Substitutions in an antibody Fv directed at an Immunity 22 family protein

The surface that the antibody covers on this target, an Immunity 22 family protein from Gammaproteobacteria, consists mostly of loops around a short helix. It is rich in acidic side chains, with aromatic and aliphatic ones among them. All structures and binding effects described here are computational predictions, with no experimental measurement behind them.

The target sequence, which may be one domain of the protein, is MSDNKVHLWIGSNFLSEEDYMSYFELDYSTEGDIDDPNYKVRGFCRDLGIKWYDEDFIGIIPREENEVSLDILLEEAAIDEDEIKTVKAKCKSLGIKKANAMVWYADAELNIKPDSAISYNGLKYIGLFEGD

The starting Fv is VH: DVQLQESGPSLVKPSQTLSLTCSVTGDSILRGKWSWIRKFPGNRLEYMGYVSRSGGAFYNPSLKSRISITRDTSKNQYYLDLNSVTTEDTATYYCANSFFDYWGQGTLVTVSA VL: DIVLTQSPATLSVTPGNSVSLSCRASQSVRSRLHWYQQKSHESPRLLIKFATTLESGIPSRFSGSGSGTDFTLSINSVETEDFGMYFCQQSGGPLFTFGGGTKLEIK

Numbering runs sequentially along each chain. In the starting model, heavy-chain Lys33 forms salt bridges with target Asp54 and Asp56, while heavy-chain Ser98 hydrogen-bonds to Asp56. Heavy-chain CDR-H2 reaches target Tyr28, Glu31, Gly32 and Glu55, and light-chain CDR-L1 meets Asp54, Asp107 and Glu109. Each variant is built on and compared with the working design, the best one so far.

The variant combining heavy-chain R53G and F99Q with light-chain T52L is predicted to lose strength against the starting design. Glycine gives up the packing of Arg53 against target Glu55 and its hydrogen bond to that residue's backbone. Gln99 only grazes target Asp56, where phenylalanine rested on Asp56 and Phe57, and Leu52 loses a faint contact with target Ser2. The lost contacts plausibly matter, but their shares cannot be separated.

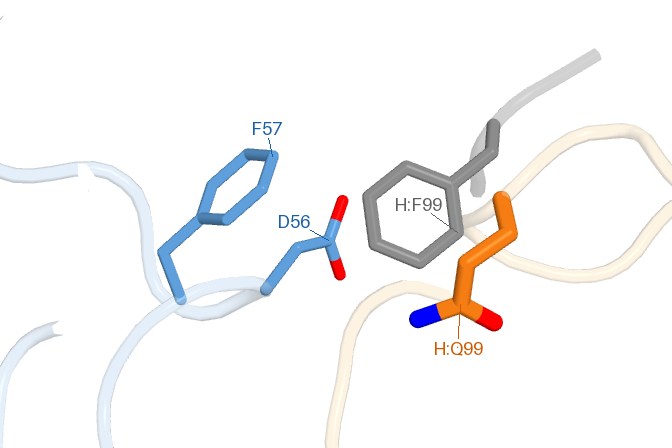
Heavy-chain F99Q beside target Asp56 and Phe57, with the old side chain gray, the new one orange and target residues blue. Each close-up shows one of several predicted models, with close polar atoms joined by dashes; the text follows the consensus of the predictions, so the two can differ.

For binding to the target, heavy-chain S52D is computed to be very harmful. Ser52 lies against target Tyr28, whereas the aspartate variant yields no reliable bound structure. A carboxylate near target Glu55, on an already acidic surface, is probably repelled.

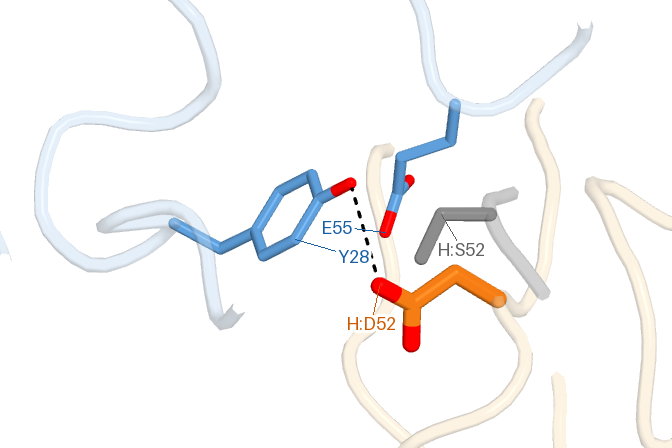
Heavy-chain S52D with target Tyr28 and Glu55.

With heavy-chain F58M and Y59K and light-chain R32Y, the Fv is expected to associate more readily, and this variant becomes the working design. Lys59 keeps the backbone hydrogen bond and packing that tyrosine made with target Glu31 and adds a salt bridge. Tyr32 exchanges arginine's salt bridges to target Asp54 and Asp107 for a hydrogen bond and packing at Asp107. Met58 sits more loosely on target Gly32 than phenylalanine did. No single substitution can be credited, but the set shows that losing salt bridges need not prevent a predicted gain.

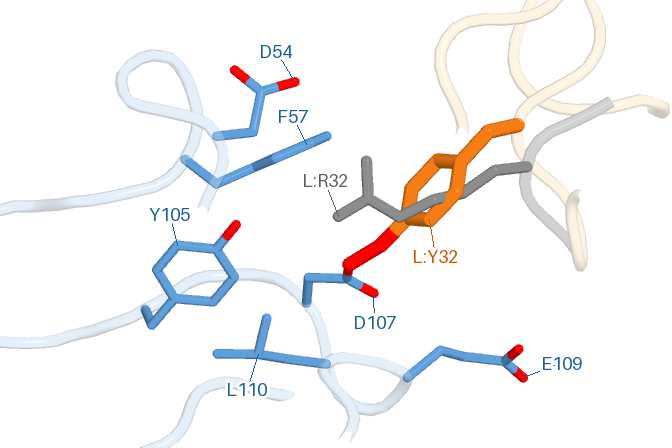
Light-chain R32Y among target Asp54, Phe57, Asp107, Glu109 and Leu110.

For this binder, heavy-chain Y50I and F99E together with light-chain Y32I severely hinder predicted binding. No dependable complex emerges, so only the old contacts can be read. Isoleucine cannot supply the hydrogen bonds from Tyr50 to target Tyr28 or from Tyr32 to target Asp107, and Glu99 would bring negative charge near target Asp56. Any of these could contribute.

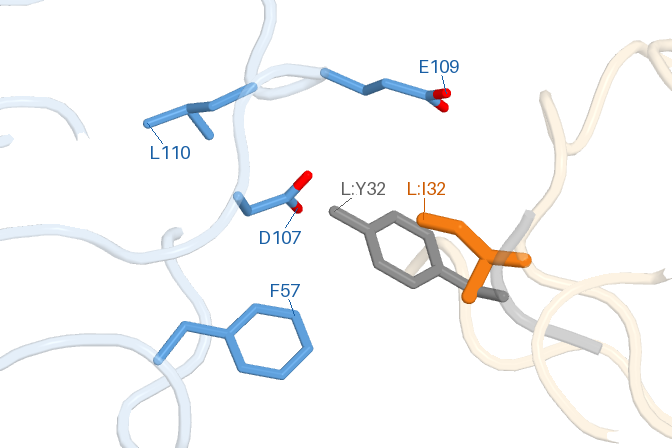
Light-chain Y32I with target Phe57, Asp107, Glu109 and Leu110.

Modelled binding by the heavy-chain A57L variant surpasses that of the working design, and the substitution is carried forward. Leucine, like alanine, only brushes target Tyr28 and Glu31. Nearby, heavy-chain Ser52 and Ser54 gain hydrogen bonds to target Glu55 as heavy-chain Tyr50 lets go of Tyr28, and light-chain Ser31 gains a backbone hydrogen bond to target Glu109. The benefit may therefore come indirectly, from how the loops settle.

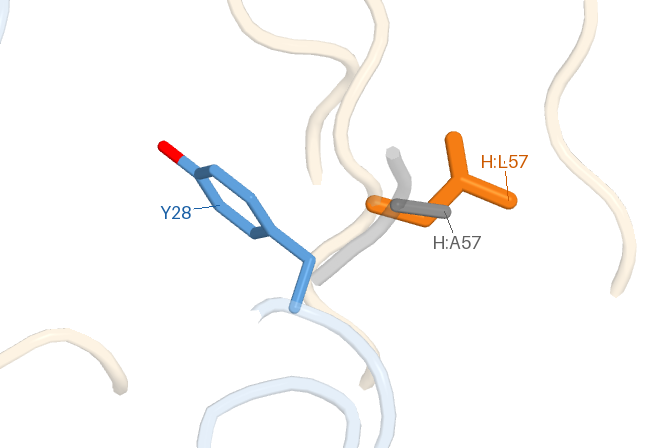
Heavy-chain A57L beside target Tyr28.

The heavy-chain F99L variant roughly keeps the predicted strength of the working design and is not adopted. Leucine loses the ring's packing on target Asp56 and Phe57, while heavy-chain Arg53 trades a hydrogen bond for packing at target Glu55 and light-chain Arg30 settles against target Glu109. The aromatic contact appears dispensable here, or is offset by these shifts.

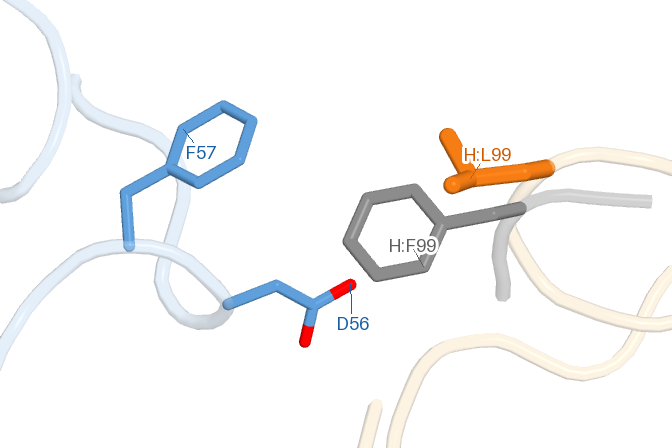
Heavy-chain F99L with target Asp56 and Phe57.

Combining heavy-chain Y50L and G56W with light-chain P94M is highly detrimental to computed binding. Pro94 had fitted against target Gly32, Ile34 and Trp52, while Tyr50 and Gly56 lay at the edge of target Tyr28. Tryptophan or methionine may crowd these sites, but the model is too uncertain to show it.

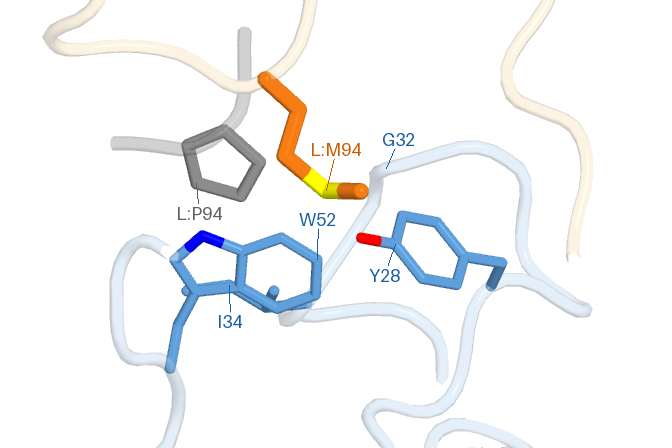
Light-chain P94M with target Tyr28, Gly32, Ile34 and Trp52.

The heavy-chain Y50R variant is expected to associate about as readily as the working design, which stays unchanged. Tyrosine by now only skims target Tyr28 and Trp52, and arginine skims Trp52 alone. Heavy-chain Ser54 adds a backbone hydrogen bond to target Glu55, but the new charge finds no acidic partner, which may explain its lack of effect.

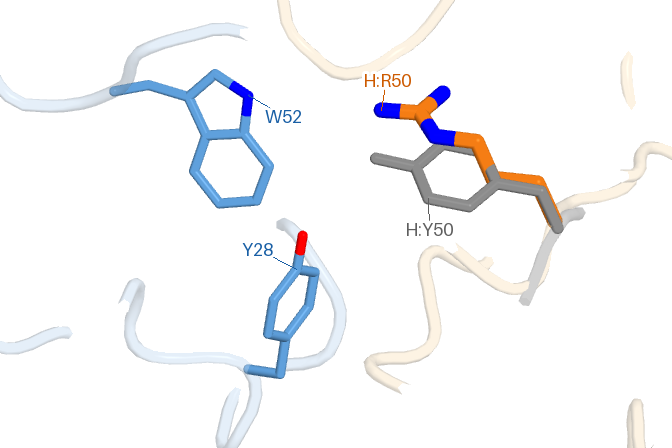
Heavy-chain Y50R near target Tyr28 and Trp52.

Light-chain P94R strongly hinders predicted binding. Arginine hydrogen-bonds to the backbone of target Gly32 and still packs against Ile34, but loses proline's contact with Trp52. Heavy-chain Tyr50 regains target Tyr28, while heavy-chain Ser52 and Ser54 lose their bonds to target Glu55. A long, charged side chain seems a poor substitute for a compact ring in this largely nonpolar niche.

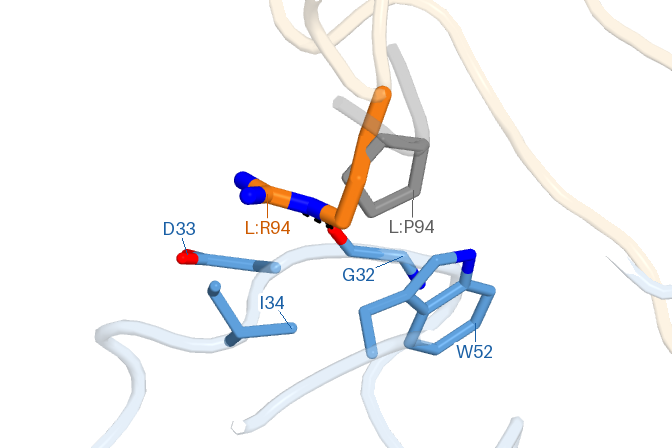
Light-chain P94R with target Gly32, Asp33, Ile34 and Trp52.

Computed binding by the light-chain P94F variant trails that of the working design. Phenylalanine lies along target Gly32, Asp33 and Ile34 and, like arginine, misses Trp52. New hydrogen bonds from heavy-chain Lys33 and Tyr50 do not make up the difference. Hydrophobicity alone appears insufficient, and proline's shape or its restraint of the loop probably matters.

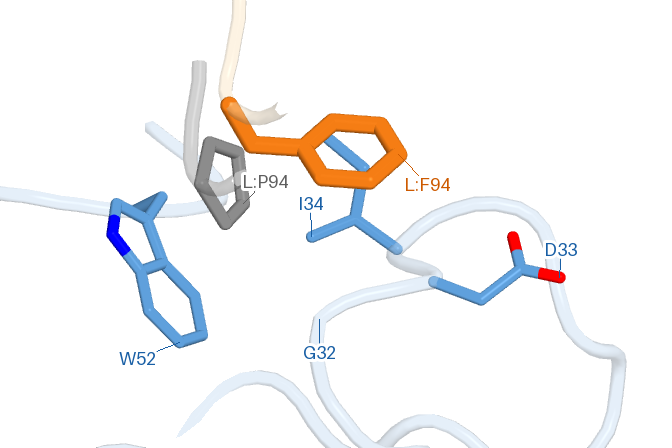
Light-chain P94F with target Gly32, Asp33, Ile34 and Trp52.

The modelled interaction of the heavy-chain L57W variant loses a great deal of strength. Tryptophan touches target Tyr28 and Glu31 as lightly as leucine does, but heavy-chain Lys59 loses its backbone hydrogen bond and packing with Glu31. Since leucine improves on alanine, this position seems to welcome moderate bulk, whereas an indole may displace the neighbouring backbone.

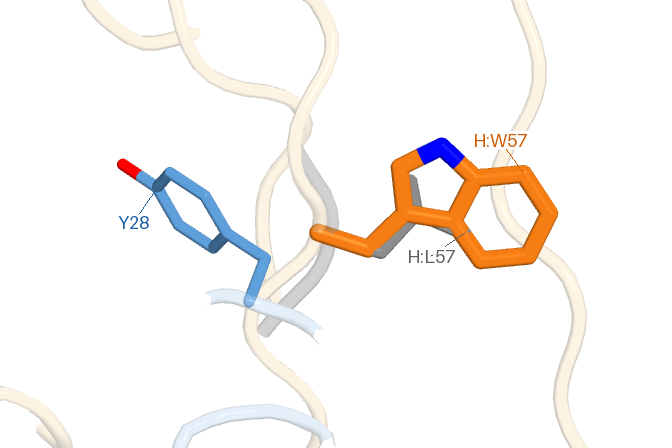
Heavy-chain L57W beside target Tyr28.

Heavy-chain G56S, M58R and F99Y are together predicted to be very harmful. Ser56 now packs against target Tyr28, and Arg58 replaces methionine's light touch with packing on target Glu31, Gly32 and Trp52 and a hydrogen bond to the Gly32 backbone. Tyr99 keeps target Phe57 but not Asp56. Meanwhile heavy-chain Ser52 leaves Tyr28 and heavy-chain Ser54 loses its bond to target Glu55. The new contacts may come at the expense of the loop's existing fit, and this variant too is set aside.

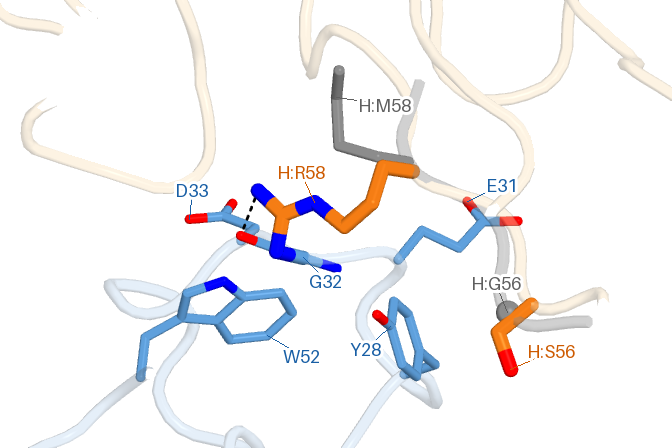
Heavy-chain M58R and G56S with target Tyr28, Glu31, Gly32, Asp33 and Trp52.

With heavy-chain W34R and Y50R and light-chain F96Y, the Fv is expected to associate more readily, and the variant becomes the working design. Position 34 makes no lasting target contact with either side chain, Arg50 grazes target Trp52, and Tyr96 comes just within reach of target Asp54. Elsewhere, heavy-chain Lys33 and Ser54 and light-chain Tyr32 gain hydrogen bonds to target Asp56, Glu55 and Leu110 respectively, while heavy-chain Ser52 and light-chain Ser31 lose bonds. Y50R was neutral alone, so the gain presumably needs at least one of its companions, although their direct contacts do not explain it.

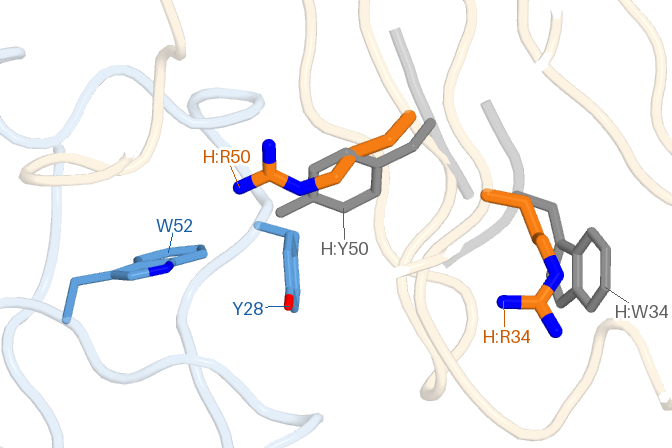
Heavy-chain Y50R and W34R with target Tyr28 and Trp52.

Heavy-chain R53S and S54G with light-chain P94G greatly hinder predicted binding, and no credible complex is obtained. The substitutions remove the arginine that bonds to the backbone of target Glu55 and Ile58, the serine hydroxyl that bonds to Glu55, and the proline resting on target Ile34 and Trp52. Two new glycines may also loosen the loops.

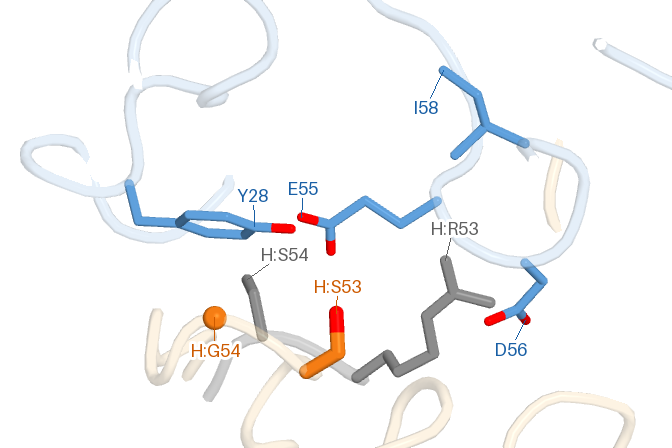
Heavy-chain R53S and S54G with target Tyr28, Glu55, Asp56 and Ile58.

Modelled binding by the variant carrying heavy-chain M58Y and K59E and light-chain Y32R falls far behind that of the working design, with no trustworthy structure to inspect. Glu59 would turn a salt bridge with target Glu31 into a repulsion, and Arg32 gives up tyrosine's fit against target Asp107, Glu109 and Leu110. The starting design accommodates Arg32 and an aromatic residue at position 58, so the charge reversal is the likeliest cause, though it is not isolated.

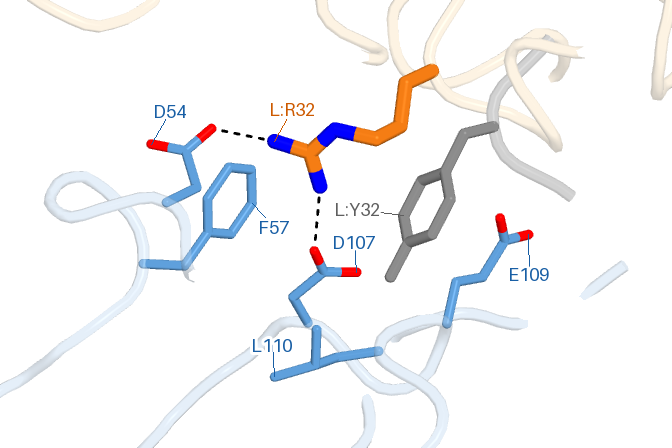
Light-chain Y32R with target Asp54, Phe57, Asp107, Glu109 and Leu110.

The best design overall carries heavy-chain W34R, Y50R, A57L, F58M and Y59K with light-chain R32Y and F96Y. Its interface is confidently modelled, and it is predicted to bind far better than the starting Fv.

Its sequence is VH: DVQLQESGPSLVKPSQTLSLTCSVTGDSILRGKRSWIRKFPGNRLEYMGRVSRSGGLMKNPSLKSRISITRDTSKNQYYLDLNSVTTEDTATYYCANSFFDYWGQGTLVTVSA VL: DIVLTQSPATLSVTPGNSVSLSCRASQSVRSYLHWYQQKSHESPRLLIKFATTLESGIPSRFSGSGSGTDFTLSINSVETEDFGMYFCQQSGGPLYTFGGGTKLEIK

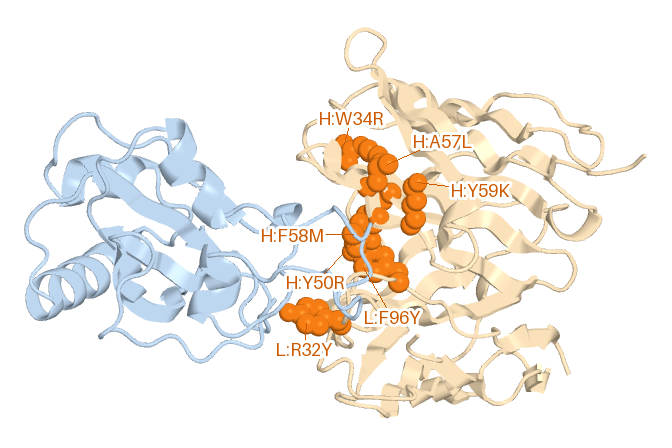
The whole final complex, with the target pale blue, the binder pale orange and side chains that differ from the start as orange spheres.

The predictions favor a binder that meets this target's acidic groups with well-placed cations and hydrogen-bond donors. Heavy-chain Lys33 and Ser98 serve the target's Asp54 and Asp56, heavy-chain Arg53 and Ser54 hold the region around Glu55, and heavy-chain Lys59 pairs with Glu31. Light-chain Arg30 and Tyr32 cover the target loop from Asp107 to Asn111. Shape matters alongside charge, with proline preferred at light-chain 94 against target Ile34 and Trp52, a small neutral serine at heavy-chain 52 against target Tyr28, and leucine at heavy-chain 57. Heavy-chain 50 and 99 tolerate arginine and leucine respectively. The models disfavor new carboxylates facing the acidic surface, large side chains at light-chain 94, tryptophan at heavy-chain 57, and added contacts that cost CDR-H2 its hold on target Glu31 or Glu55.